# Nanobody variants against a YbhB/YbcL family protein

The target is a YbhB/YbcL family Raf kinase inhibitor-like protein. Residues are numbered sequentially along each chain shown.

Target sequence: MNIESSDLGETVPEKFTCDGEDISPSLNWSEAPEQTKSFAILVHDPDAPAGDWIHWMIYNIPKEKTSISQGEVPGEQVNNDFGKKEYRGPCPPSGTHRYFFIVYALDTETLEISDKEDFSKKMQEHSLAKAELISEYGR

Starting nanobody: QVQLVESGGGLVQSGDSLRLSCTASGRISDFYDIGWYRQAPGKRRELVADIGRSGRTSYADSVKGRFTISRDNTKDTVYLQMNSLKPEDTAVYYCNAFVPADYKNYWGKGTQVTVSS

Computed backbone of the complex, before any changes:
């Protein structure tokens, strides 16, 4: 399974960060397992001073989707570590942080997810494959 | 440490307007976002409105078209203009900001808004 983005390179462009429009970037994925029934996306910063910091969680993405456009919300969202049910972009307090953009291929069509701990548990229980893209941002 | 001080709450009648202010002890241009939550008796605290660094605004569905958030970076102050107030808007209104330099959310002490019929 592979993940790509026409928007993300070595660094996250300012457009997709707290210093710009703060919208989600485009993502494309391919080579998901045949048994895949849905997708989920996680964006997180393991370099945050407070520990792993969740920027975006979205699930119940239809199995037919293999891409998302900028700012698109093709599924159900979970409260992130900012307390918001939406994408919140890179905003490191200092230095350069790594931002992980992860897509999961899931063995079930639908889930009900209440919070970030439940999201993590469900990804572990239902994941058939995952792919990750790492992009850095510094301020 | 950032301090947030709310003002402008009070008792009003249905249909009235109020303007809340939140003044920060730090530069609000350095915040990720700043905005307003409210909590009615027996209810969870809920987002009312916020404004991000780029000026992007978000509103709860229950207040769209009636409330407007704005900021003045030169005064380090955020405003919530509340028009066409309803009894269900009765709550304590809290100012909140996420400050990237501290990696923390800060909260004001809240200001009471009471809307009588």
């Amino acid at each position: 399974m592979n993940i790509e983005s026409s928007d993300l390179g070595e660094t996250v462009p300012e457009k997709f960060t707290c210093d710009g429009e703060d919208i989600s970037p485009s993502l494309n994925w391919s080579e998901a397992p045949e048994q895949t029934k849905s997708f989920a996306i996680l964006v997180h910063d393991p370099d945050a001073p407070a520990g792993d910091w969740i920027h975006w969680m979205i699930y119940n993405i239809p199995k037919e989707k293999t891409s998302i456009s900028q700012g698109e919300v093709p599924g159900e969202q979970v409260n992130n570590d900012f307390g918001k049910k939406e994408y919140r972009g890179p905003c490191p307090p200092s230095g350069t942080h790594r931002y992980f953009f992860i897509v999961y291929a899931l063995d079930t069509e639908t889930l009900e997810i209440s919070d970030k701990e439940d999201f993590s548990k469900k990804m572990q229980e239902h994941s058939l494959a995952k792919a990750e893209l790492i992009s850095e941002y510094g301020r | 440490q950032v301090q947030l001080v709310e003002s402008g709450g009070g008792l009003v009648q249905s249909g009235d307007s109020l303007r809340l202010s939140c003044t920060a002890s730090g530069r609000i241009s350095d915040f990720y976002d700043i905005g307003w939550y409210r909590q009615a008796p027996g209810k969870r605290r809920e987002l009312v409105a916020d404004i991000g660094r780029s000026g992007r605004t978000s509103y709860a569905d229950s207040v769209k078209g009636r409330f407007t958030i704005s900021r003045d970076n030169t005064k380090d102050t955020v405003y919530l203009q509340m028009n066409s107030l309803k009894p269900e808007d009765t709550a304590v209104y809290y100012c909140n900001a996420f400050v990237p330099a501290d990696y923390k959310n800060y909260w004001g002490k809240g200001t009471q808004v009471t809307v009588s019929s």

Every structure and every binding outcome on this page is a computer prediction; nothing here has been measured.

**Variant 1.** This variant has asparagine in place of Asp33 and glycine in place of Asp50. It ranks far worse than the starting design, which stays the running best. In that design, Asp33 in CDR1 forms a salt bridge with the target's Lys84, and Asp50 in CDR2 forms salt bridges with Lys84 and Arg88. The model cannot place the variant reliably, so any replacement contacts are unknown. The likely problem is charge: the two mutations together remove both acids facing a basic part of the target. The pair does not show which loss matters more.

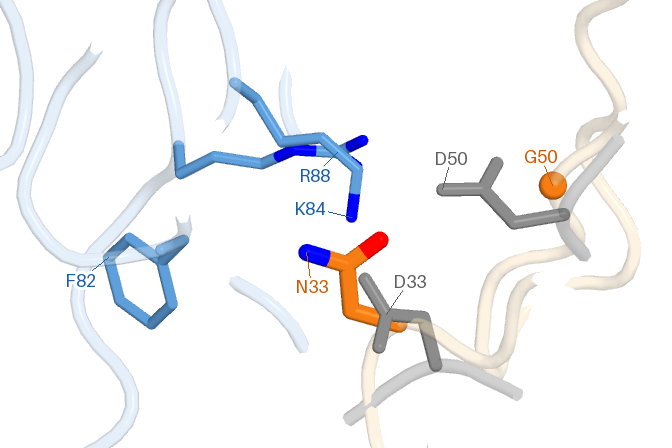
Asparagine in place of Asp33 and glycine in place of Asp50, laid onto the earlier design's pose, with old side chains in gray, new ones in orange and the target's Phe82, Lys84 and Arg88 in blue. In every panel, a dashed line is a polar contact in that particular model; the description keeps to bonds found in a majority of the models.

**Variant 2.** Here phenylalanine stands in place of Pro100, in CDR3. The mutation is expected to reduce affinity, and the running best is unchanged. Pro100 rests against the target's Cys91, in a loop that continues into Pro92 and Pro93. With phenylalanine the model gives no dependable placement. Phenylalanine is much larger than proline, so one plausible reading is that the space beside Cys91 does not easily take the extra bulk.

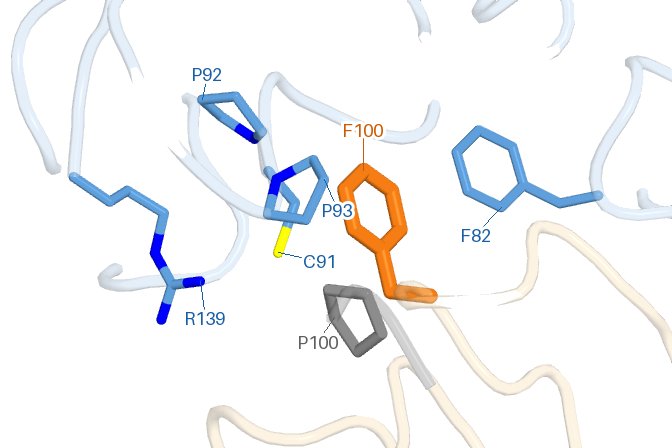
Phenylalanine in place of Pro100, with the target's Phe82, Cys91, Pro92, Pro93 and Arg139.

**Variant 3.** Two CDR2 mutations come together: glutamine in place of Arg56 and tyrosine in place of Ser58. The variant scores level with the running best, and is not carried forward. Arg56 has a salt bridge with the target's Glu86 but also sits near Arg88, which carries the same charge. Gln56 only grazes the loop from Cys18 to Asp22, while residue 58 touches Glu86 lightly both before and after. Uncharged glutamine gives up the attraction and the repulsion alike, which may be why the pair shows no net change.

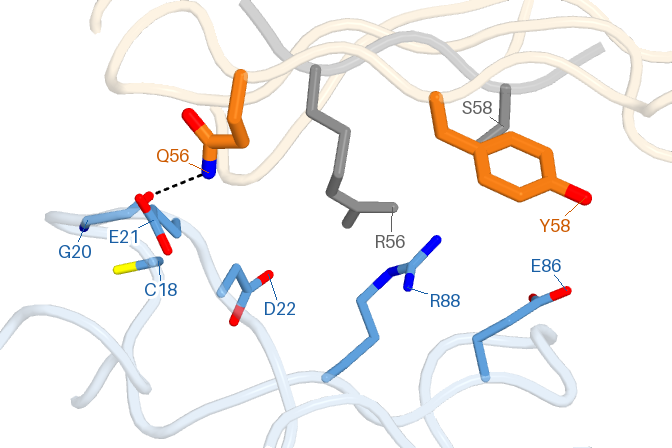
Glutamine in place of Arg56 and tyrosine in place of Ser58, with the target's Cys18, Gly20, Glu21, Asp22, Glu86 and Arg88.

**Variant 4.** This one carries isoleucine in place of Ser58 and isoleucine in place of Phe98. It ranks far below the running best, which is kept. Ser58 makes only slight contact with the target's Glu86, whereas Phe98 in CDR3 lies against two aromatic residues, Trp53 on a strand and Phe82 in a loop. The variant has no trustworthy placement. Isoleucine is nonpolar but has no aromatic ring, so the loss of ring-to-ring contact at position 98 may contribute, though the result belongs to the pair.

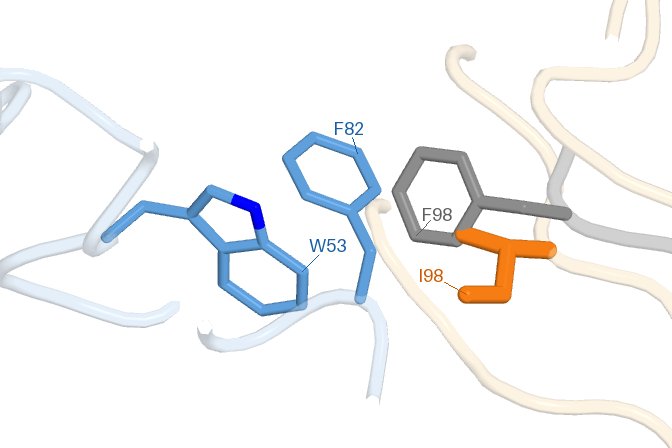
Isoleucine in place of Phe98, with the target's Trp53 and Phe82.

**Variant 5.** The mutations are serine in place of Asp33 and phenylalanine in place of Tyr103. Together they score below the running best, which remains in place. Asp33 has its salt bridge with the target's Lys84; Tyr103, in CDR3, lies against Ala48, Pro49, Trp53 and Pro93. The model is not confident of where the altered side chains go. Phenylalanine keeps the ring and loses only the hydroxyl, and Tyr103 has no hydrogen bond to the target here, so the contacts do not explain the drop or divide it between the two mutations.

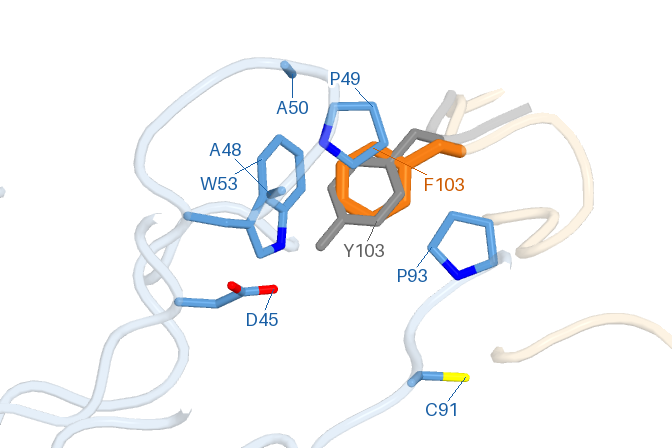
Phenylalanine in place of Tyr103, with the target's Asp45, Ala48, Pro49, Ala50, Trp53, Cys91 and Pro93.

**Variant 6.** Phenylalanine in place of Tyr32 is combined with serine in place of Arg56. The variant ranks far worse, so the running best does not move. Tyr32, in CDR1, is a busy residue: it touches the target's Cys18, Phe82, Arg88 and Cys91, and hydrogen-bonds to Asp22 and to the backbone of Gly89. Arg56 contributes its salt bridge with Glu86. No reliable pose shows what replaces these contacts. Phenylalanine has no hydroxyl with which to make Tyr32's hydrogen bonds, a probable part of the cost, but the share due to Ser56 is unknown.

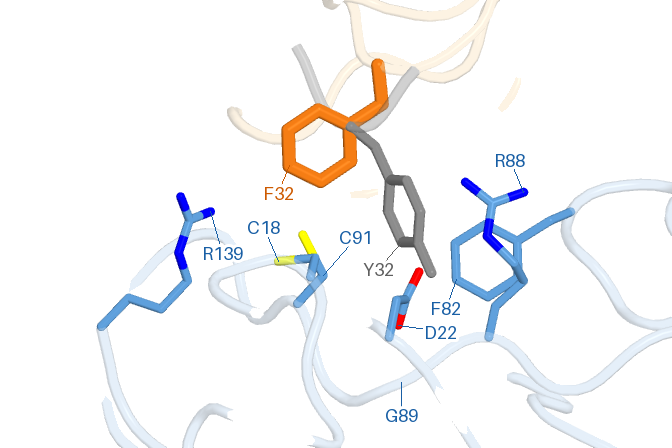
Phenylalanine in place of Tyr32, with the target's Cys18, Asp22, Phe82, Arg88, Gly89, Cys91 and Arg139.

**Variant 7.** A single mutation puts phenylalanine in place of Asn105, late in CDR3. It is expected to enhance affinity, and this variant becomes the running best. Asn105 has no steady contact with the target. Phe105 lies against Trp53 and Phe82, the same aromatic pair that Phe98 touches. Exchanging a polar side chain for a nonpolar aromatic one probably suits this patch, and since nothing else is changed, the predicted gain belongs to this mutation.

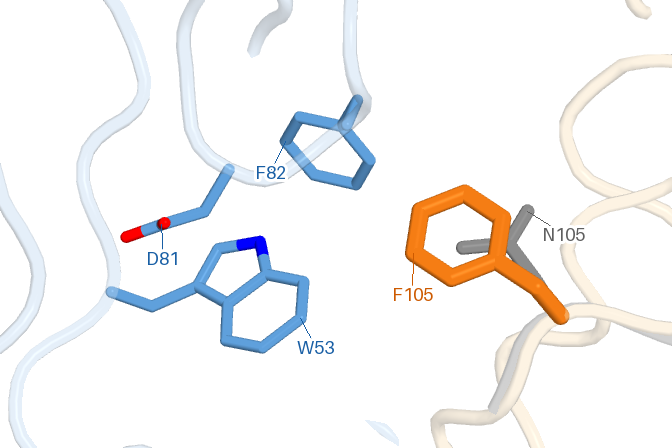
Phenylalanine in place of Asn105, with the target's Trp53, Asp81 and Phe82.

**Variant 8.** Built on the Phe105 design, this variant has histidine in place of Asp50 and valine in place of Pro100. It ranks lower than the running best, which stands. Asp50 there touches the target's Lys84 and has a salt bridge with Arg88, despite the like charge of Glu86 nearby. His50 still touches Lys84 but has only a hydrogen bond to Arg88. Val100 keeps Cys91 and adds Pro93, and Asp33 gains a salt bridge with Lys84. Losing a negative charge beside Arg88 may outweigh these gains, though the two mutations are not separated.

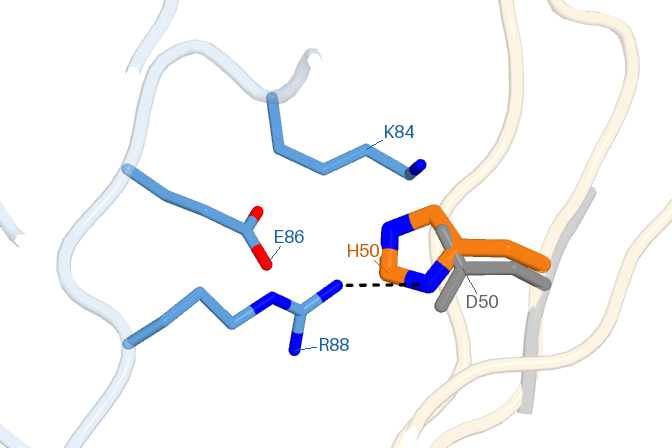
Histidine in place of Asp50, with the target's Lys84, Glu86 and Arg88.

**Variant 9.** Serine in place of Asp33 is paired with arginine in place of Gly52, in CDR2. The variant ranks far better and becomes the running best. Ser33 loses a salt bridge with the target's Arg88 and now touches it only lightly. Gly52 has no steady contact, whereas Arg52 forms salt bridges with Asp22 and Glu86, hydrogen-bonds to the backbone of Asp22 and Tyr87, and lies against Asp22 and Arg88, the latter a like charge. Arg56 shifts onto Ile23, giving up its hydrogen bond to the backbone of Asp22, and Tyr32 loses its bond to the backbone of Gly89. A positive side chain facing two acids is the likeliest source of the gain, but the pair is not split.

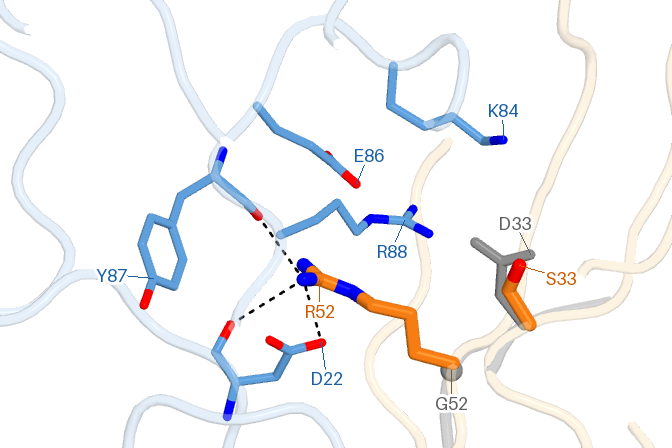
Arginine in place of Gly52 and serine in place of Asp33, with the target's Asp22, Lys84, Glu86, Tyr87 and Arg88.

**Variant 10.** Tryptophan in place of Arg56 is the only mutation. It scores below the running best, which is retained. Arg56 now lies against the target's Ile23; Trp56 leaves that residue and hydrogen-bonds to the backbone of Glu21 instead. The bulky, uncharged ring seems to be a poor exchange for arginine here, perhaps because one new hydrogen bond does not repay the lost contact.

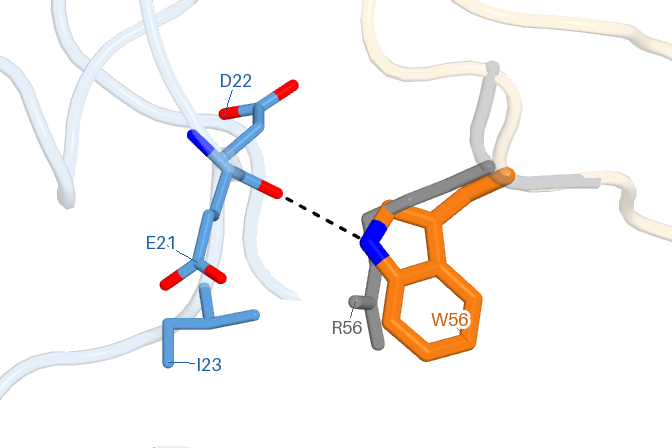
Tryptophan in place of Arg56, with the target's Glu21, Asp22 and Ile23.

**Variant 11.** This variant has valine in place of Tyr32 and tyrosine in place of Phe98. It ranks far lower, and the running best is untouched. Tyr32 touches the target's Cys18, Asp22, Phe82, Arg88 and Cys91 and hydrogen-bonds to Asp22, while Phe98 lies against Trp53 and Phe82. The new side chains have no confident placement. Valine has neither the ring nor the hydroxyl of tyrosine, so it cannot take over that work, but how much Tyr98 adds to the loss remains open.

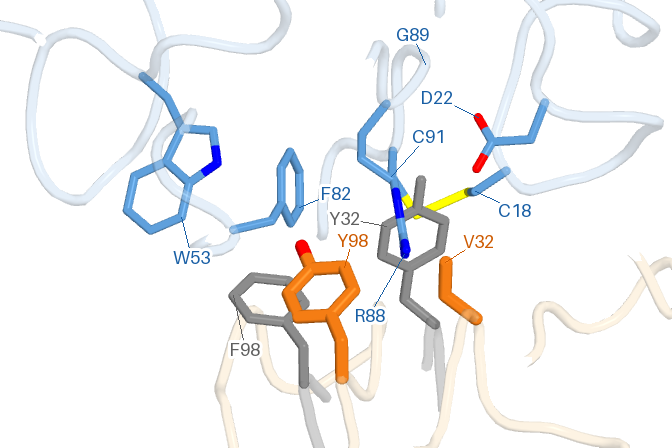
Valine in place of Tyr32 and tyrosine in place of Phe98, with the target's Cys18, Asp22, Trp53, Phe82, Arg88, Gly89 and Cys91.

**Variant 12.** Aspartate goes in place of Phe105, alone. The mutation is expected to reduce affinity, and the running best holds. Phe105's contacts with the target's Trp53 and Phe82 vanish, leaving Asp105 with no steady partner. Tyr103 also loses touch with Ala48, while Asp50 gains a salt bridge with Lys84. A charged side chain is presumably a poor match for an aromatic patch, and the gain at Asp50 does not make up for it.

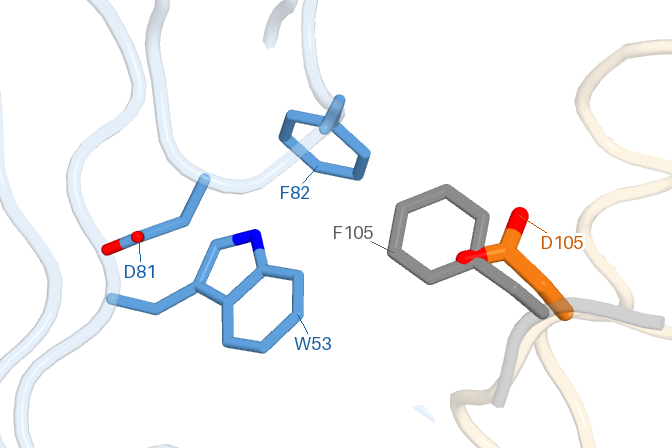
Aspartate in place of Phe105, with the target's Trp53, Asp81 and Phe82.

**Variant 13.** Two CDR2 positions change, with serine in place of Arg53 and tryptophan in place of Ser58. The pair ranks far worse than the running best, which is kept. Arg53 has a salt bridge with the target's Asp19, although Arg139 is a like charge nearby, and Ser58 hydrogen-bonds to Glu86. The variant's pose is too uncertain to show new contacts. Neutral serine cannot restore the salt bridge with Asp19, which probably hurts; the effect of the much larger Trp58 cannot be told apart from it.

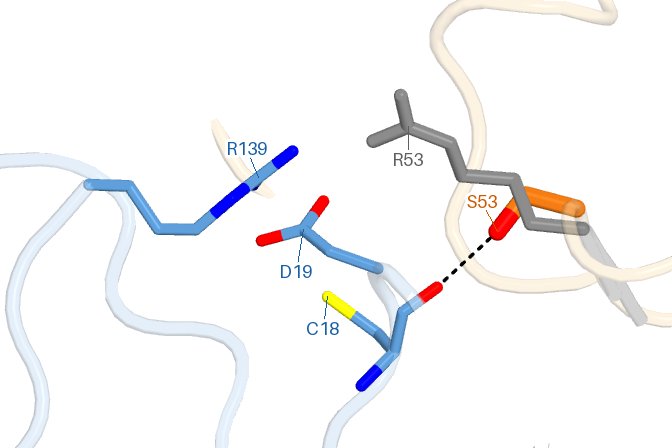
Serine in place of Arg53, with the target's Cys18, Asp19 and Arg139.

**Variant 14.** Valine in place of Arg52 comes with arginine in place of Ser54. The variant ranks worse, leaving the running best as it was. Val52 keeps only contact with the target's Arg88, losing the salt bridges to Asp22 and Glu86 and the backbone hydrogen bonds. Arg54 trades Ser54's contact with Glu21 for Asp19 and Gly20, with a hydrogen bond to the backbone of Asp19. Arg56 leaves Ile23 and forms a salt bridge with Asp22, and Tyr32 regains its bond to the backbone of Gly89. These gains apparently do not replace the charge lost at position 52.

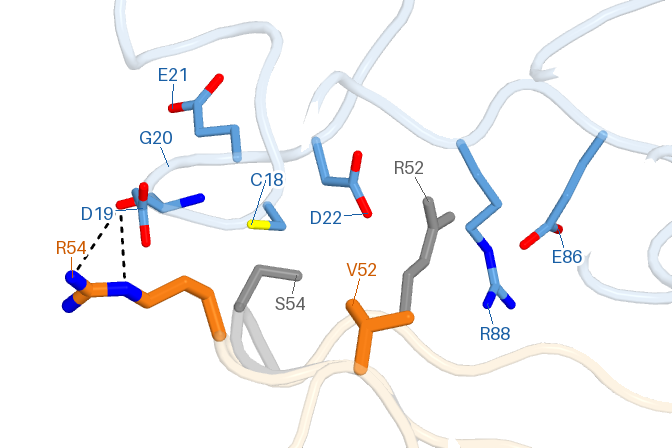
Valine in place of Arg52 and arginine in place of Ser54, with the target's Cys18, Asp19, Gly20, Glu21, Asp22, Glu86 and Arg88.

**Variant 15.** Tyrosine replaces Phe105 as a lone mutation. It ranks far below the running best, which carries on. Tyr105 still lies against the target's Phe82 and adds a hydrogen bond to that residue's backbone, but loses Trp53. Asp50 again gains a salt bridge with Lys84. The added hydroxyl makes the side chain more polar, which may suit the aromatic patch less well. The contacts do not explain why tyrosine falls further than aspartate.

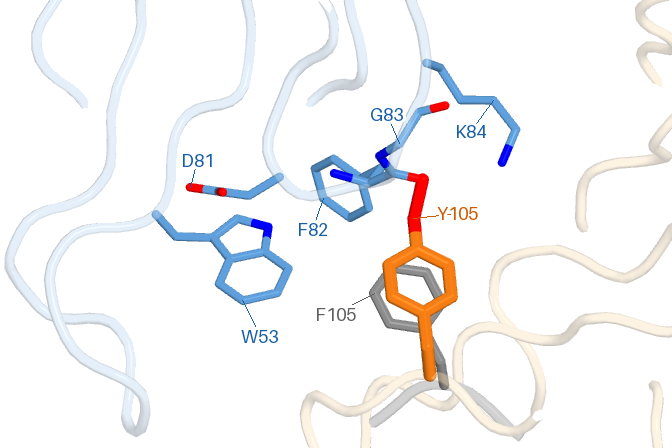
Tyrosine in place of Phe105, with the target's Trp53, Asp81, Phe82, Gly83 and Lys84.

**Variant 16.** Glycine in place of Arg52 is joined by arginine in place of Ser54. It scores far below the running best, which stays. Gly52 has no steady contact with the target, while Arg54 reaches Asp19 and Gly20 just as it does beside Val52. Arg56 and Tyr32 shift as they do there too. With Arg54 common to both variants, the deeper drop points to residue 52: glycine has no side chain to keep even valine's contact with Arg88.

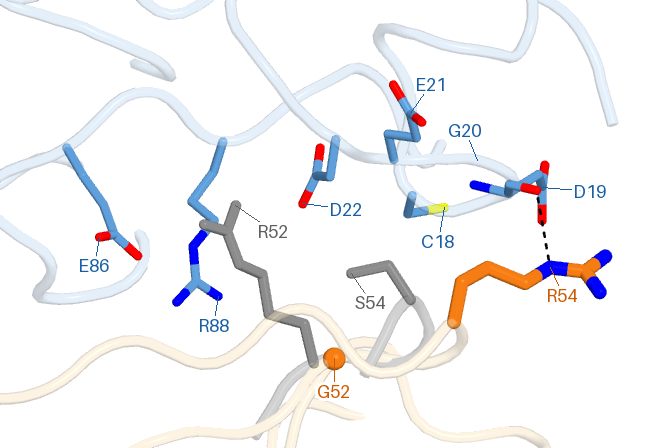
Glycine in place of Arg52 and arginine in place of Ser54, with the target's Cys18, Asp19, Gly20, Glu21, Asp22, Glu86 and Arg88.

**Variant 17.** The mutations are arginine in place of Pro100 and tyrosine in place of Phe105. The variant ranks far worse, and the running best is not replaced. Arg100 keeps the target's Cys91 and gains a salt bridge with Asp19, but also lies against Arg139, a like charge. Tyr105 merely brushes Asp81 and Phe82. Elsewhere, Arg52 loses its hydrogen bond to the backbone of Tyr87, Ser54 its contact with Glu21, and Tyr103 its contact with Ala48. Tyr105 alone already ranks far worse, so it may account for much of this, and the effect of Arg100 stays unresolved.

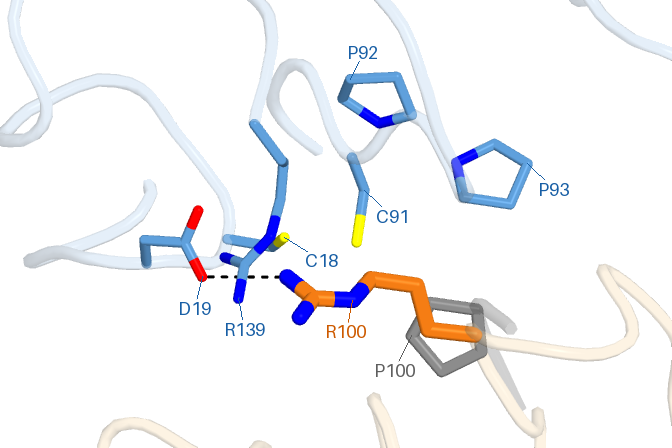
Arginine in place of Pro100, with the target's Cys18, Asp19, Cys91, Pro92, Pro93 and Arg139.

**Variant 18.** Histidine in place of Arg52 is combined with aspartate in place of Phe105. The pair is expected to reduce affinity, and the running best remains. His52 keeps contact with the target's Asp22 and Arg88 and a hydrogen bond to Asp22, but has no salt bridges. Asp105 again finds no steady partner. Hydrogen bonds appear from Tyr32, Ser33 and Arg56, while Arg53 loses its salt bridge with Asp19. Losing the aromatic side chain at 105 probably contributes, as Asp105 alone also ranks worse; the cost of His52 is not isolated.

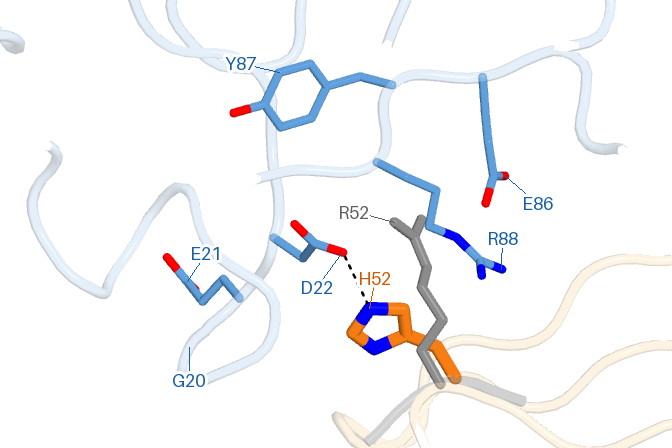
Histidine in place of Arg52, with the target's Gly20, Glu21, Asp22, Glu86, Tyr87 and Arg88.

## Overall best

The overall best is Variant 9, with Ser33, Arg52 and Phe105. It ranks far better than the starting design, and its modelled interface is confident.

Final design: QVQLVESGGGLVQSGDSLRLSCTASGRISDFYSIGWYRQAPGKRRELVADIRRSGRTSYADSVKGRFTISRDNTKDTVYLQMNSLKPEDTAVYYCNAFVPADYKFYWGKGTQVTVSS

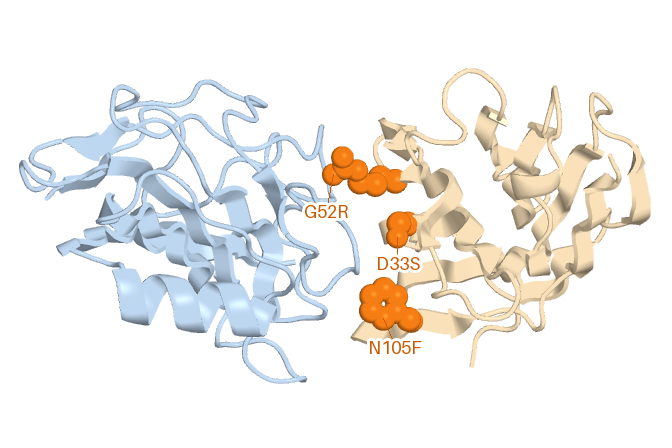
The whole final complex, with the target in pale blue, the binder in pale orange and the side chains that differ from the start as orange spheres.

## What this target wants from a binder

The predictions favor a nonpolar aromatic side chain against the target's Trp53 and Phe82. Phe105 has the clearest support: it beats asparagine, aspartate and tyrosine, each in a single-mutation comparison. Phe98 touches the same pair, and isoleucine and tyrosine there both appear in far worse variants, though never alone. Tyr103 extends this contact towards Pro93, but its one replacement is also paired.

Around Asp22 and Glu86, the predictions favor a long, positive side chain at position 52. Arg52 arrives with Ser33, and valine, glycine and histidine all appear in lower-ranked pairs, so its exact share is open. Ser33 is acceptable beside Arg52, so an acid there is not essential. Arg53 suits Asp19, on the evidence of one paired loss. At position 56, tryptophan is best avoided, while glutamine, tested with Tyr58 in the starting design, costs nothing visible.

Facing Lys84 and Arg88, a negative side chain at position 50 looks worth keeping, since glycine and histidine both appear in losing pairs. Tyr32 offers a ring and a hydroxyl beside Asp22 and Cys91; both its replacements rank far worse, again in pairs. Next to Cys91, the compact Pro100 is preferred to phenylalanine, while valine and arginine remain unproven. Bulk at position 58 has no demonstrated benefit. Above all, the predictions advise against polar or charged side chains at position 105, and against giving up the charges that face Asp22, Glu86 and Arg88.